Cold shock protein poses an awkward chemical problem: the site presents exposed aromatic rings on its strands, interspersed with lysines and acidic side chains. A binder has to cover the greasy surfaces without stranding the charges beside them.

Here is the target: MNTGIVKWFNDEKGFGFITNDSDNKDVFVYFANININGYKTLEQGQKVTYELNKTIKGLEAFNVTITNK

And here is the starting nanobody: DVQLVESGGGLVQPGGSLRLSCAASGFTFSDYPMGWFRQAPGKEREFIGAISGSEGTTYYAVSEKGRFTISRDNSKNTLYLQMNSLRPEDTAVYYCAASSINYLSEDEDFYDYWGQGTLVTVSS

The two are predicted to dock like this:
Amino acid sequence: MNTGIVKWFNDEKGFGFITNDSDNKDVFVYFANININGYKTLEQGQKVTYELNKTIKGLEAFNVTITNK
Amino acid sequence: DVQLVESGGGLVQPGGSLRLSCAASGFTFSDYPMGWFRQAPGKEREFIGAISGSEGTTYYAVSEKGRFTISRDNSKNTLYLQMNSLRPEDTAVYYCAASSINYLSEDEDFYDYWGQGTLVTVSS
């Protein structure tokens, strides 16, 4: 399990980036991988948990869950 | 300040080759993915390819595979584009770009810093 902070998210394009808390690496997040009922979006500064996957293009986040504390 | 300066453009005959350079300063070059784009007269800017900072992994636009090769020399803070078998339709202003995000993307919005471009003209 990974934790991070949302760096930015573009609502129109449906993607953004999370900064990983442990190593400060940026992790791509696509809206379909956000665990929210209804409109799937993130806001800069939100704390999240997620699963990490490495691809040829870079790091990608799956099962992204907002930590409301 | 981050600066990217392209060079190596010019006039070349069809079938020729040209190597473009992009000199980078103001940041830790090896940490940044880099990309090459081009813009032909009257057209939108198009992605050529990108290269990761530390591993040197390349990702090319489908239309450019086989003729263009992206490389970087982290000891010289320089990005390269080797262009072979050039054609008149390759005439364009070529731009290098850098992203603060370690992710290879063809989307211009991923790139934070851009050079002013270098003109390549392919004509007999």

Nothing was measured; every structure and effect on binding was predicted by a model. Numbering runs sequentially along each chain, without an antibody scheme.

The nanobody gripped mostly through CDR3, home to every edit from position 100 to 110, with some help from CDR2. All edits were to the binder, and each design was built on the best so far, the baseline.

We begin with I101V, Y103S and D107P. I101 lay against target W8 and F17, and D107 paired with target K13. Y103 touched target F17, F28, K57 and G58 and hydrogen-bonded to E60. The variant's predicted affinity decreased sharply, and it could not be placed reliably. Losing the ring and constraining the loop with proline may both have hurt.

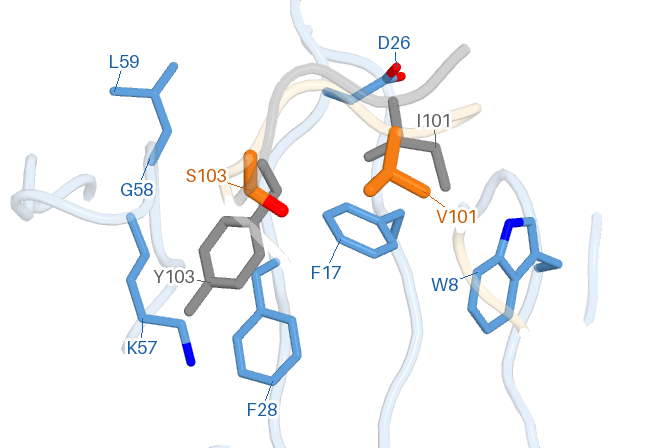
Y103S and I101V overlaid on the earlier pose near target W8, F17 and F28, with old side chains gray, new ones orange and target residues blue. Throughout, dashed lines are the polar contacts of just the one model drawn; only those that persist from model to model count as bonds in the text.

Next came Y103M and L104F. Beside that well-connected tyrosine, L104 rested on target K57, their backbones sharing a hydrogen bond. With these edits, predicted binding came out weaker than for the baseline. The pose was uncertain, but methionine offers neither a flat ring nor a hydroxyl.

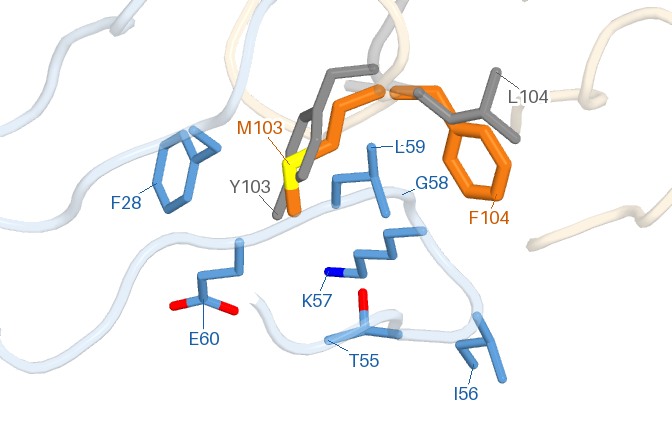
Y103M and L104F near target F28, K57 and E60.

S100R, L104K and D109S changed residues that respectively grazed target D26, held K57 and paired with K13. Through these edits, modelled affinity fell. No dependable pose emerged; the shift toward positive charge may have suited the target's lysines poorly.

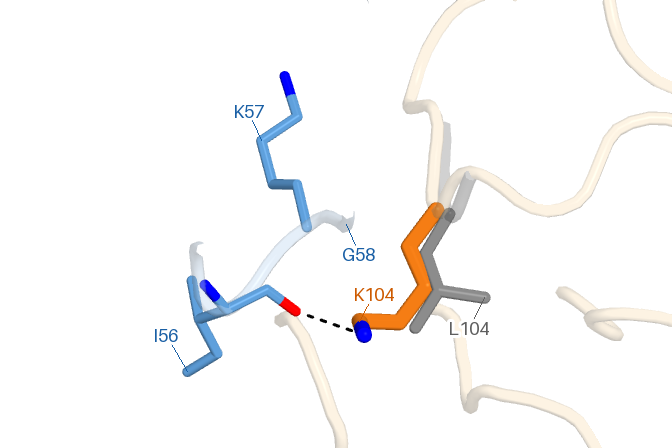
L104K beside target I56, K57 and G58.

I101Q, Y103W and F110H altered the cover over the target's aromatics, where F110 met target F15 and F17. This variant's expected affinity decreased greatly. Its placement was unresolved, though more polar side chains and a bulkier ring could each have spoiled the fit.

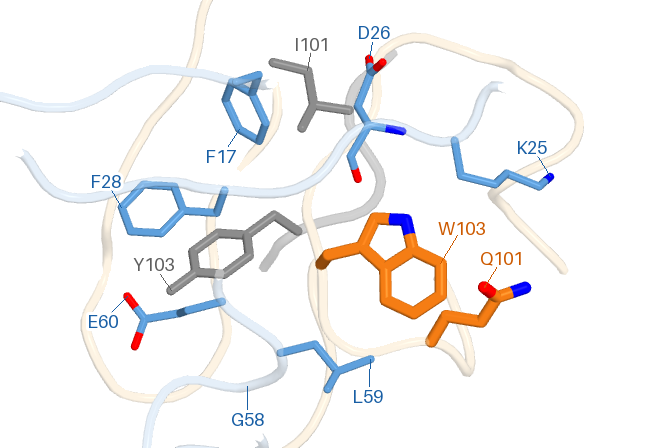
Y103W and I101Q near target F17, D26 and F28.

Then I101L and D109Y replaced the isoleucine on target W8 and F17 and the aspartate paired with target K13. With them, computed binding came out stronger, and this became the baseline. Leucine kept the same partners, while Y109 lay against target W8, K13 and F15 and hydrogen-bonded to N10. That broader coverage plausibly outweighed an exposed salt bridge, although the edits were not tested apart.

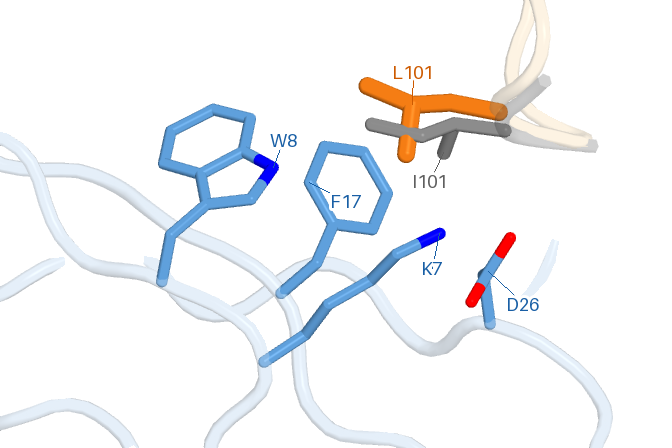
I101L beside target W8 and F17.

Y103H, Y109F and F110Y exchanged three rings that together covered target W8, F15, F17 and F28. Through these exchanges, predicted affinity fell, and the pose became doubtful. Aromatic character alone was apparently insufficient; ring size and hydroxyl placement may matter too.

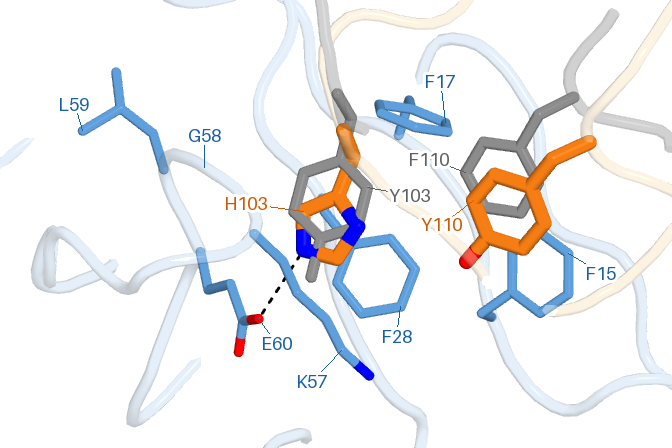
Y103H and F110Y near target F15, F17, F28 and E60.

Y103A, L104D and F110W changed the tyrosine bonded to target E60, the leucine on target K57 and the phenylalanine now touching target F15, F17 and F28. The variant's modelled affinity decreased steeply. No clear arrangement was found, but alanine would leave much of the tyrosine's space empty.

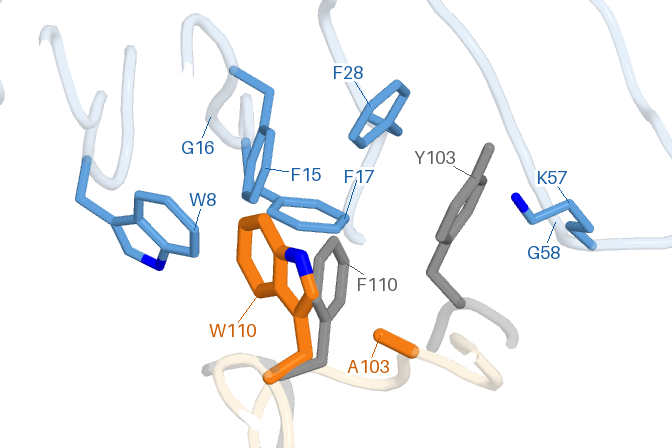
F110W and Y103A overlaid on the earlier pose near target F15, F17 and F28.

L101V, L104A and Y109D replaced both residues lying against target W8, plus the leucine on target K57. With these, predicted binding came out weaker. V101 touched target F17 and D26 but not W8, A104 kept only the backbone hydrogen bond, and D109 paired with target K13 again. The salt bridge evidently could not repay the lost packing.

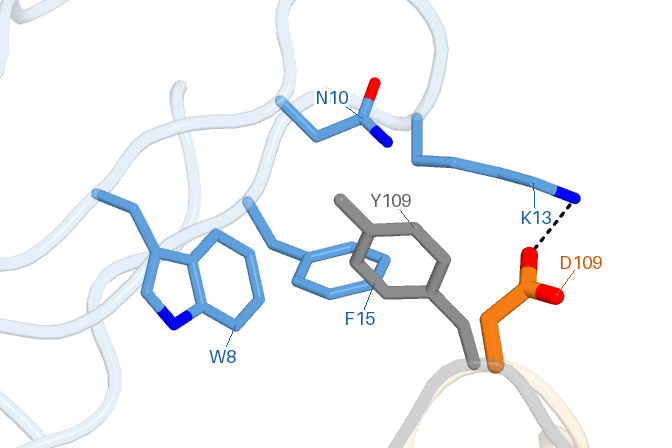
Y109D near target W8, N10, K13 and F15.

E55D, S100R and L101H changed a CDR2 glutamate paired with target K54, the serine grazing target D26 and the leucine on target W8 and F17. Through these edits, expected affinity held steady, and the baseline stayed. D55 lost the salt bridge, and R100 still only brushed D26. H101 touched target K7, W8 and F17, hydrogen-bonding to W8 and D26, while binder D107 reached target F15. Gains and losses may have cancelled.

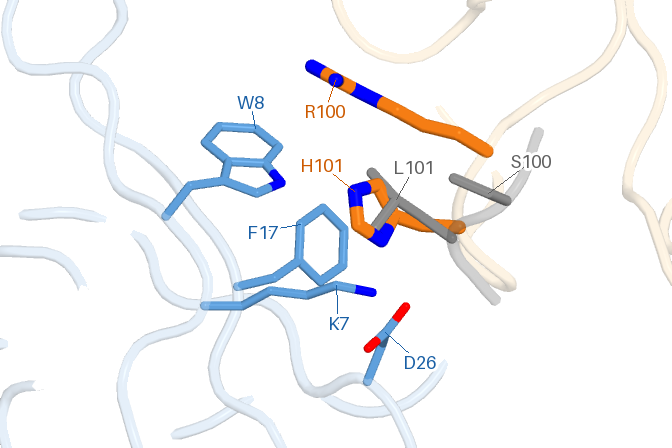
L101H and S100R near target K7, W8, F17 and D26.

N102L, Y103R and L104R rewrote the stretch along target K57 and G58, which N102 had only skimmed. This variant's computed affinity decreased markedly, with no trustworthy pose. Two arginines beside a target lysine probably added repulsion to the loss of the ring.

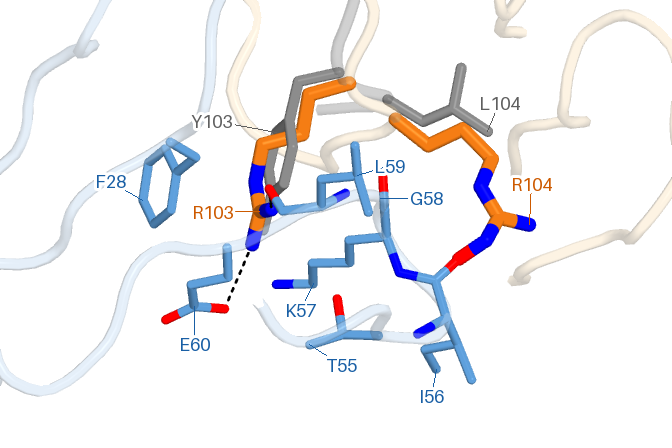
Y103R and L104R near target F28, K57 and E60.

Now consider Y109E and F110Y, at two rings that shared target F15. With this pair, modelled binding came out weaker. E109 formed a salt bridge to target K13 while binder D107 lost its own, and Y110 kept the phenylalanine's partners. The likeliest cost was uncovering target W8 while merely swapping the lysine's partner.

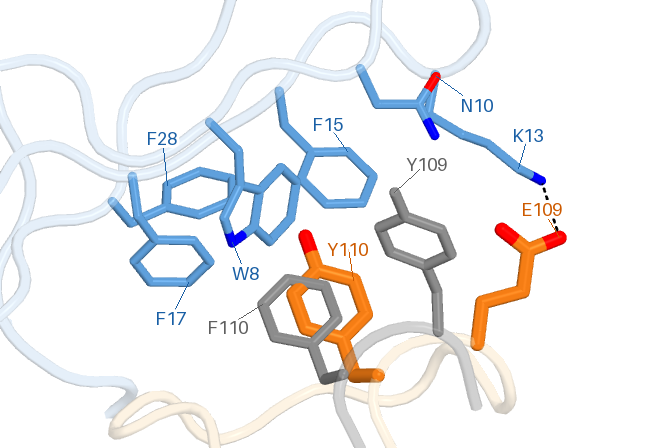
F110Y and Y109E near target W8, K13, F15 and F17.

Y59D, in CDR2, and L104D replaced two side chains resting on target K57. Through these edits, predicted affinity fell a long way, and the binder had no settled position. That lysine may need packing along its hydrocarbon stem more than extra acids nearby.

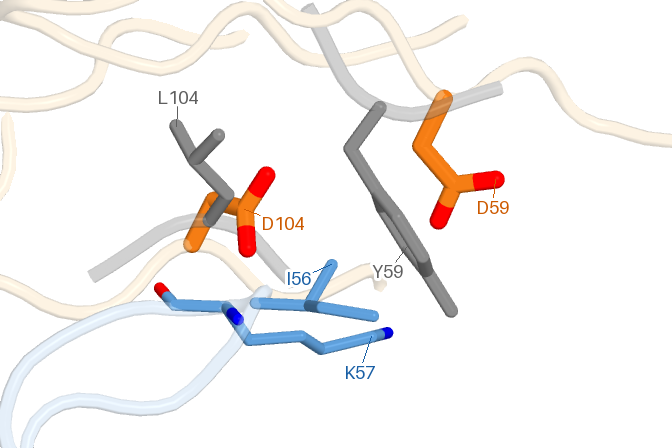
L104D and Y59D beside target I56 and K57.

Y103H, D107W and F110I changed two rings on target F17 and F28 and the aspartate paired with target K13. The variant's expected affinity decreased substantially. Its geometry was unclear, but reduced ring packing and a forfeited salt bridge are plausible causes.

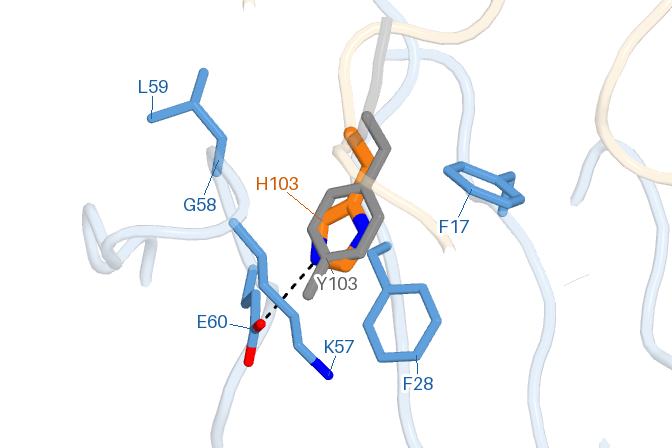
Y103H near target F17, F28 and E60.

D31T and P33T altered CDR1 residues with no lasting target contact, while L101I restored isoleucine against target W8 and F17. With these, predicted binding came out far stronger, giving a new baseline. I101 added target D26, binder E106 paired with target K57, and binder D107 settled against target K13 and F15, though binder F110 lost target F28. Neither threonine made steady contact, so the contacts leave their role unexplained; they may have influenced how CDR3 sat.

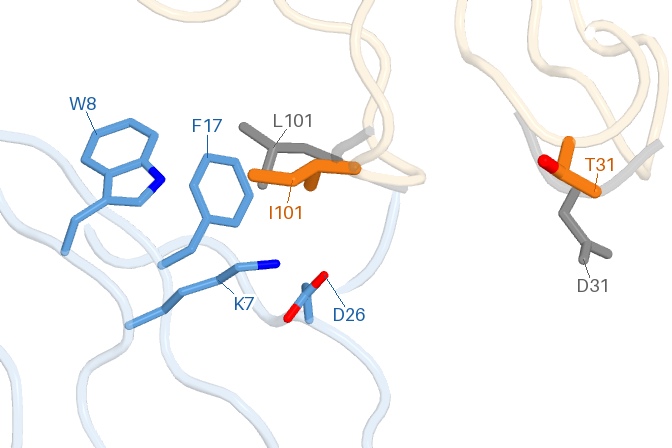
L101I and D31T, with target W8, F17 and D26.

Y59D and Y109P removed one tyrosine from target I56 and K57 and another from target W8, N10, K13 and F15. Through these edits, computed affinity fell sharply. D59 scarcely reached K57, and P109 touched only K13. The binder also lost I101's contact with target D26, E106's salt bridge and D107's packing against K13, suggesting a disturbance along the loop.

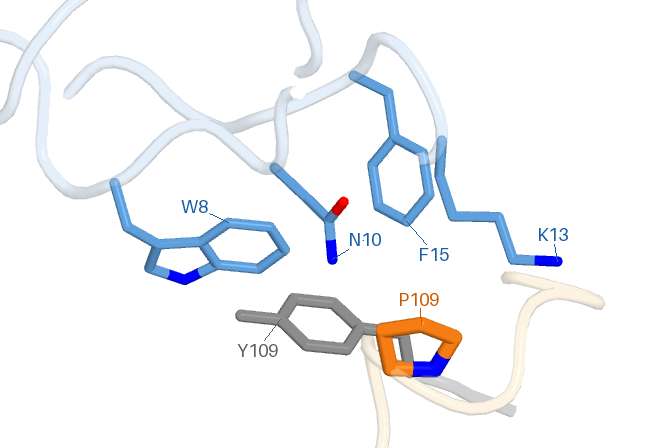
Y109P near target W8, N10, K13 and F15.

I101E, L104T and D107Y changed residues touching, respectively, target W8, F17 and D26; K57; and K13 and F15. The variant's predicted affinity decreased heavily, leaving its placement in doubt. Glutamate would probably sit badly between aromatic rings and an aspartate, though any of the edits could have contributed.

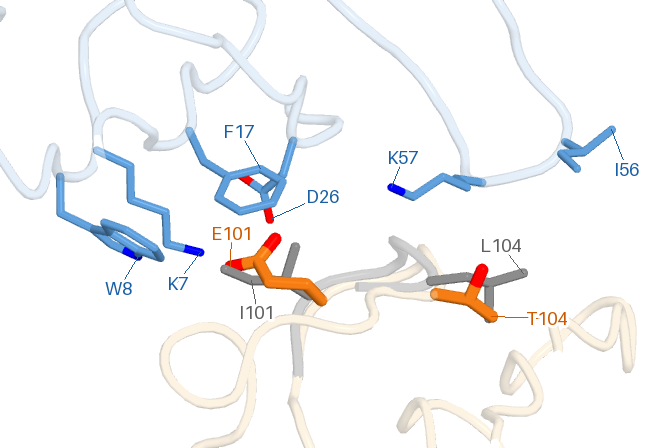
I101E and L104T overlaid on the earlier pose near target W8, F17, D26 and K57.

Y59D, Y103R and Y109H replaced tyrosines spanning the site from target I56 through F28 to W8. With these, modelled binding came out far weaker. No convincing complex emerged, perhaps because packing was disrupted in several places at once.

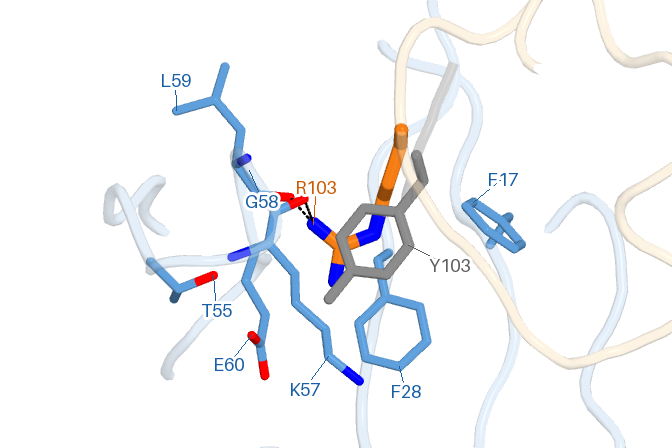
Y103R near target F17, F28, K57 and E60.

L104D and F110Y changed the leucine on target K57 and the ring on target F17. Through this pair, expected affinity fell steeply, and the pose was indeterminate. Every design containing L104D fared similarly, which casts suspicion on the aspartate without isolating it.

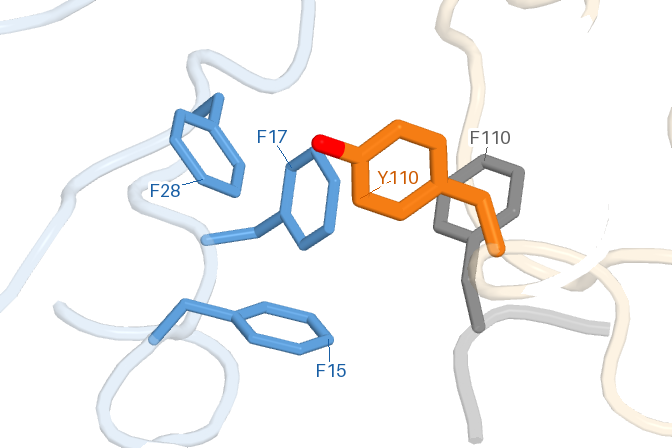
F110Y beside target F15, F17 and F28.

L104Q and D107Q put amides where leucine had held target K57 and aspartate had paired with target K13. The variant's predicted affinity decreased greatly. Its contacts could not be assigned, but glutamine presumably replaced neither the greasy surface nor the charge.

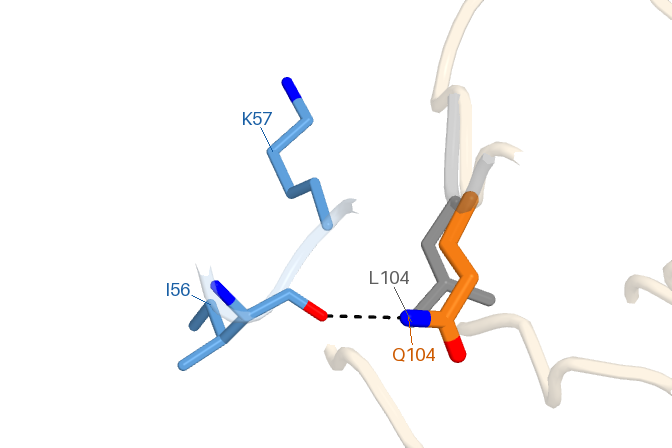
L104Q beside target I56 and K57.

The best design overall therefore carried D31T, P33T and D109Y, with position 101 back at isoleucine. It was predicted to bind far more strongly than the start, through a confidently modelled interface.

Here is its sequence: DVQLVESGGGLVQPGGSLRLSCAASGFTFSTYTMGWFRQAPGKEREFIGAISGSEGTTYYAVSEKGRFTISRDNSKNTLYLQMNSLRPEDTAVYYCAASSINYLSEDEYFYDYWGQGTLVTVSS

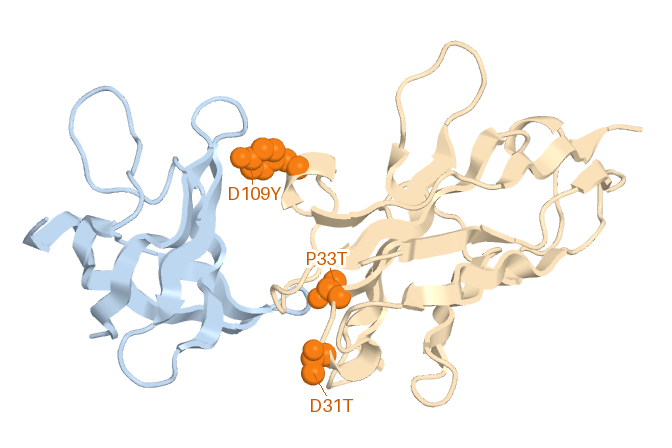
The final complex, target pale blue and binder pale orange, with the side chains changed by D31T, P33T and D109Y as orange spheres.

So what does this target want? The predictions favored a CDR3 that covers its aromatic face: isoleucine at 101 on target W8 and F17, tyrosine at 103 reaching target F17, F28 and E60, tyrosine at 109 across target W8, K13 and F15, and phenylalanine at 110 on target F17. They favored both packing and charge around the target's lysines, with binder Y59, L104 and E106 surrounding K57 and binder D107 pairing with K13. Threonines at 31 and 33 accompanied the largest predicted gain, though their share is unknown.

The predictions disfavored designs that replaced Y103 or L104, put acids in place of the packing side chains, or brought positive charge beside target K57. Since edits always came in groups, those are patterns across designs, and together they suggest covering the rings first and pairing charges around the edge.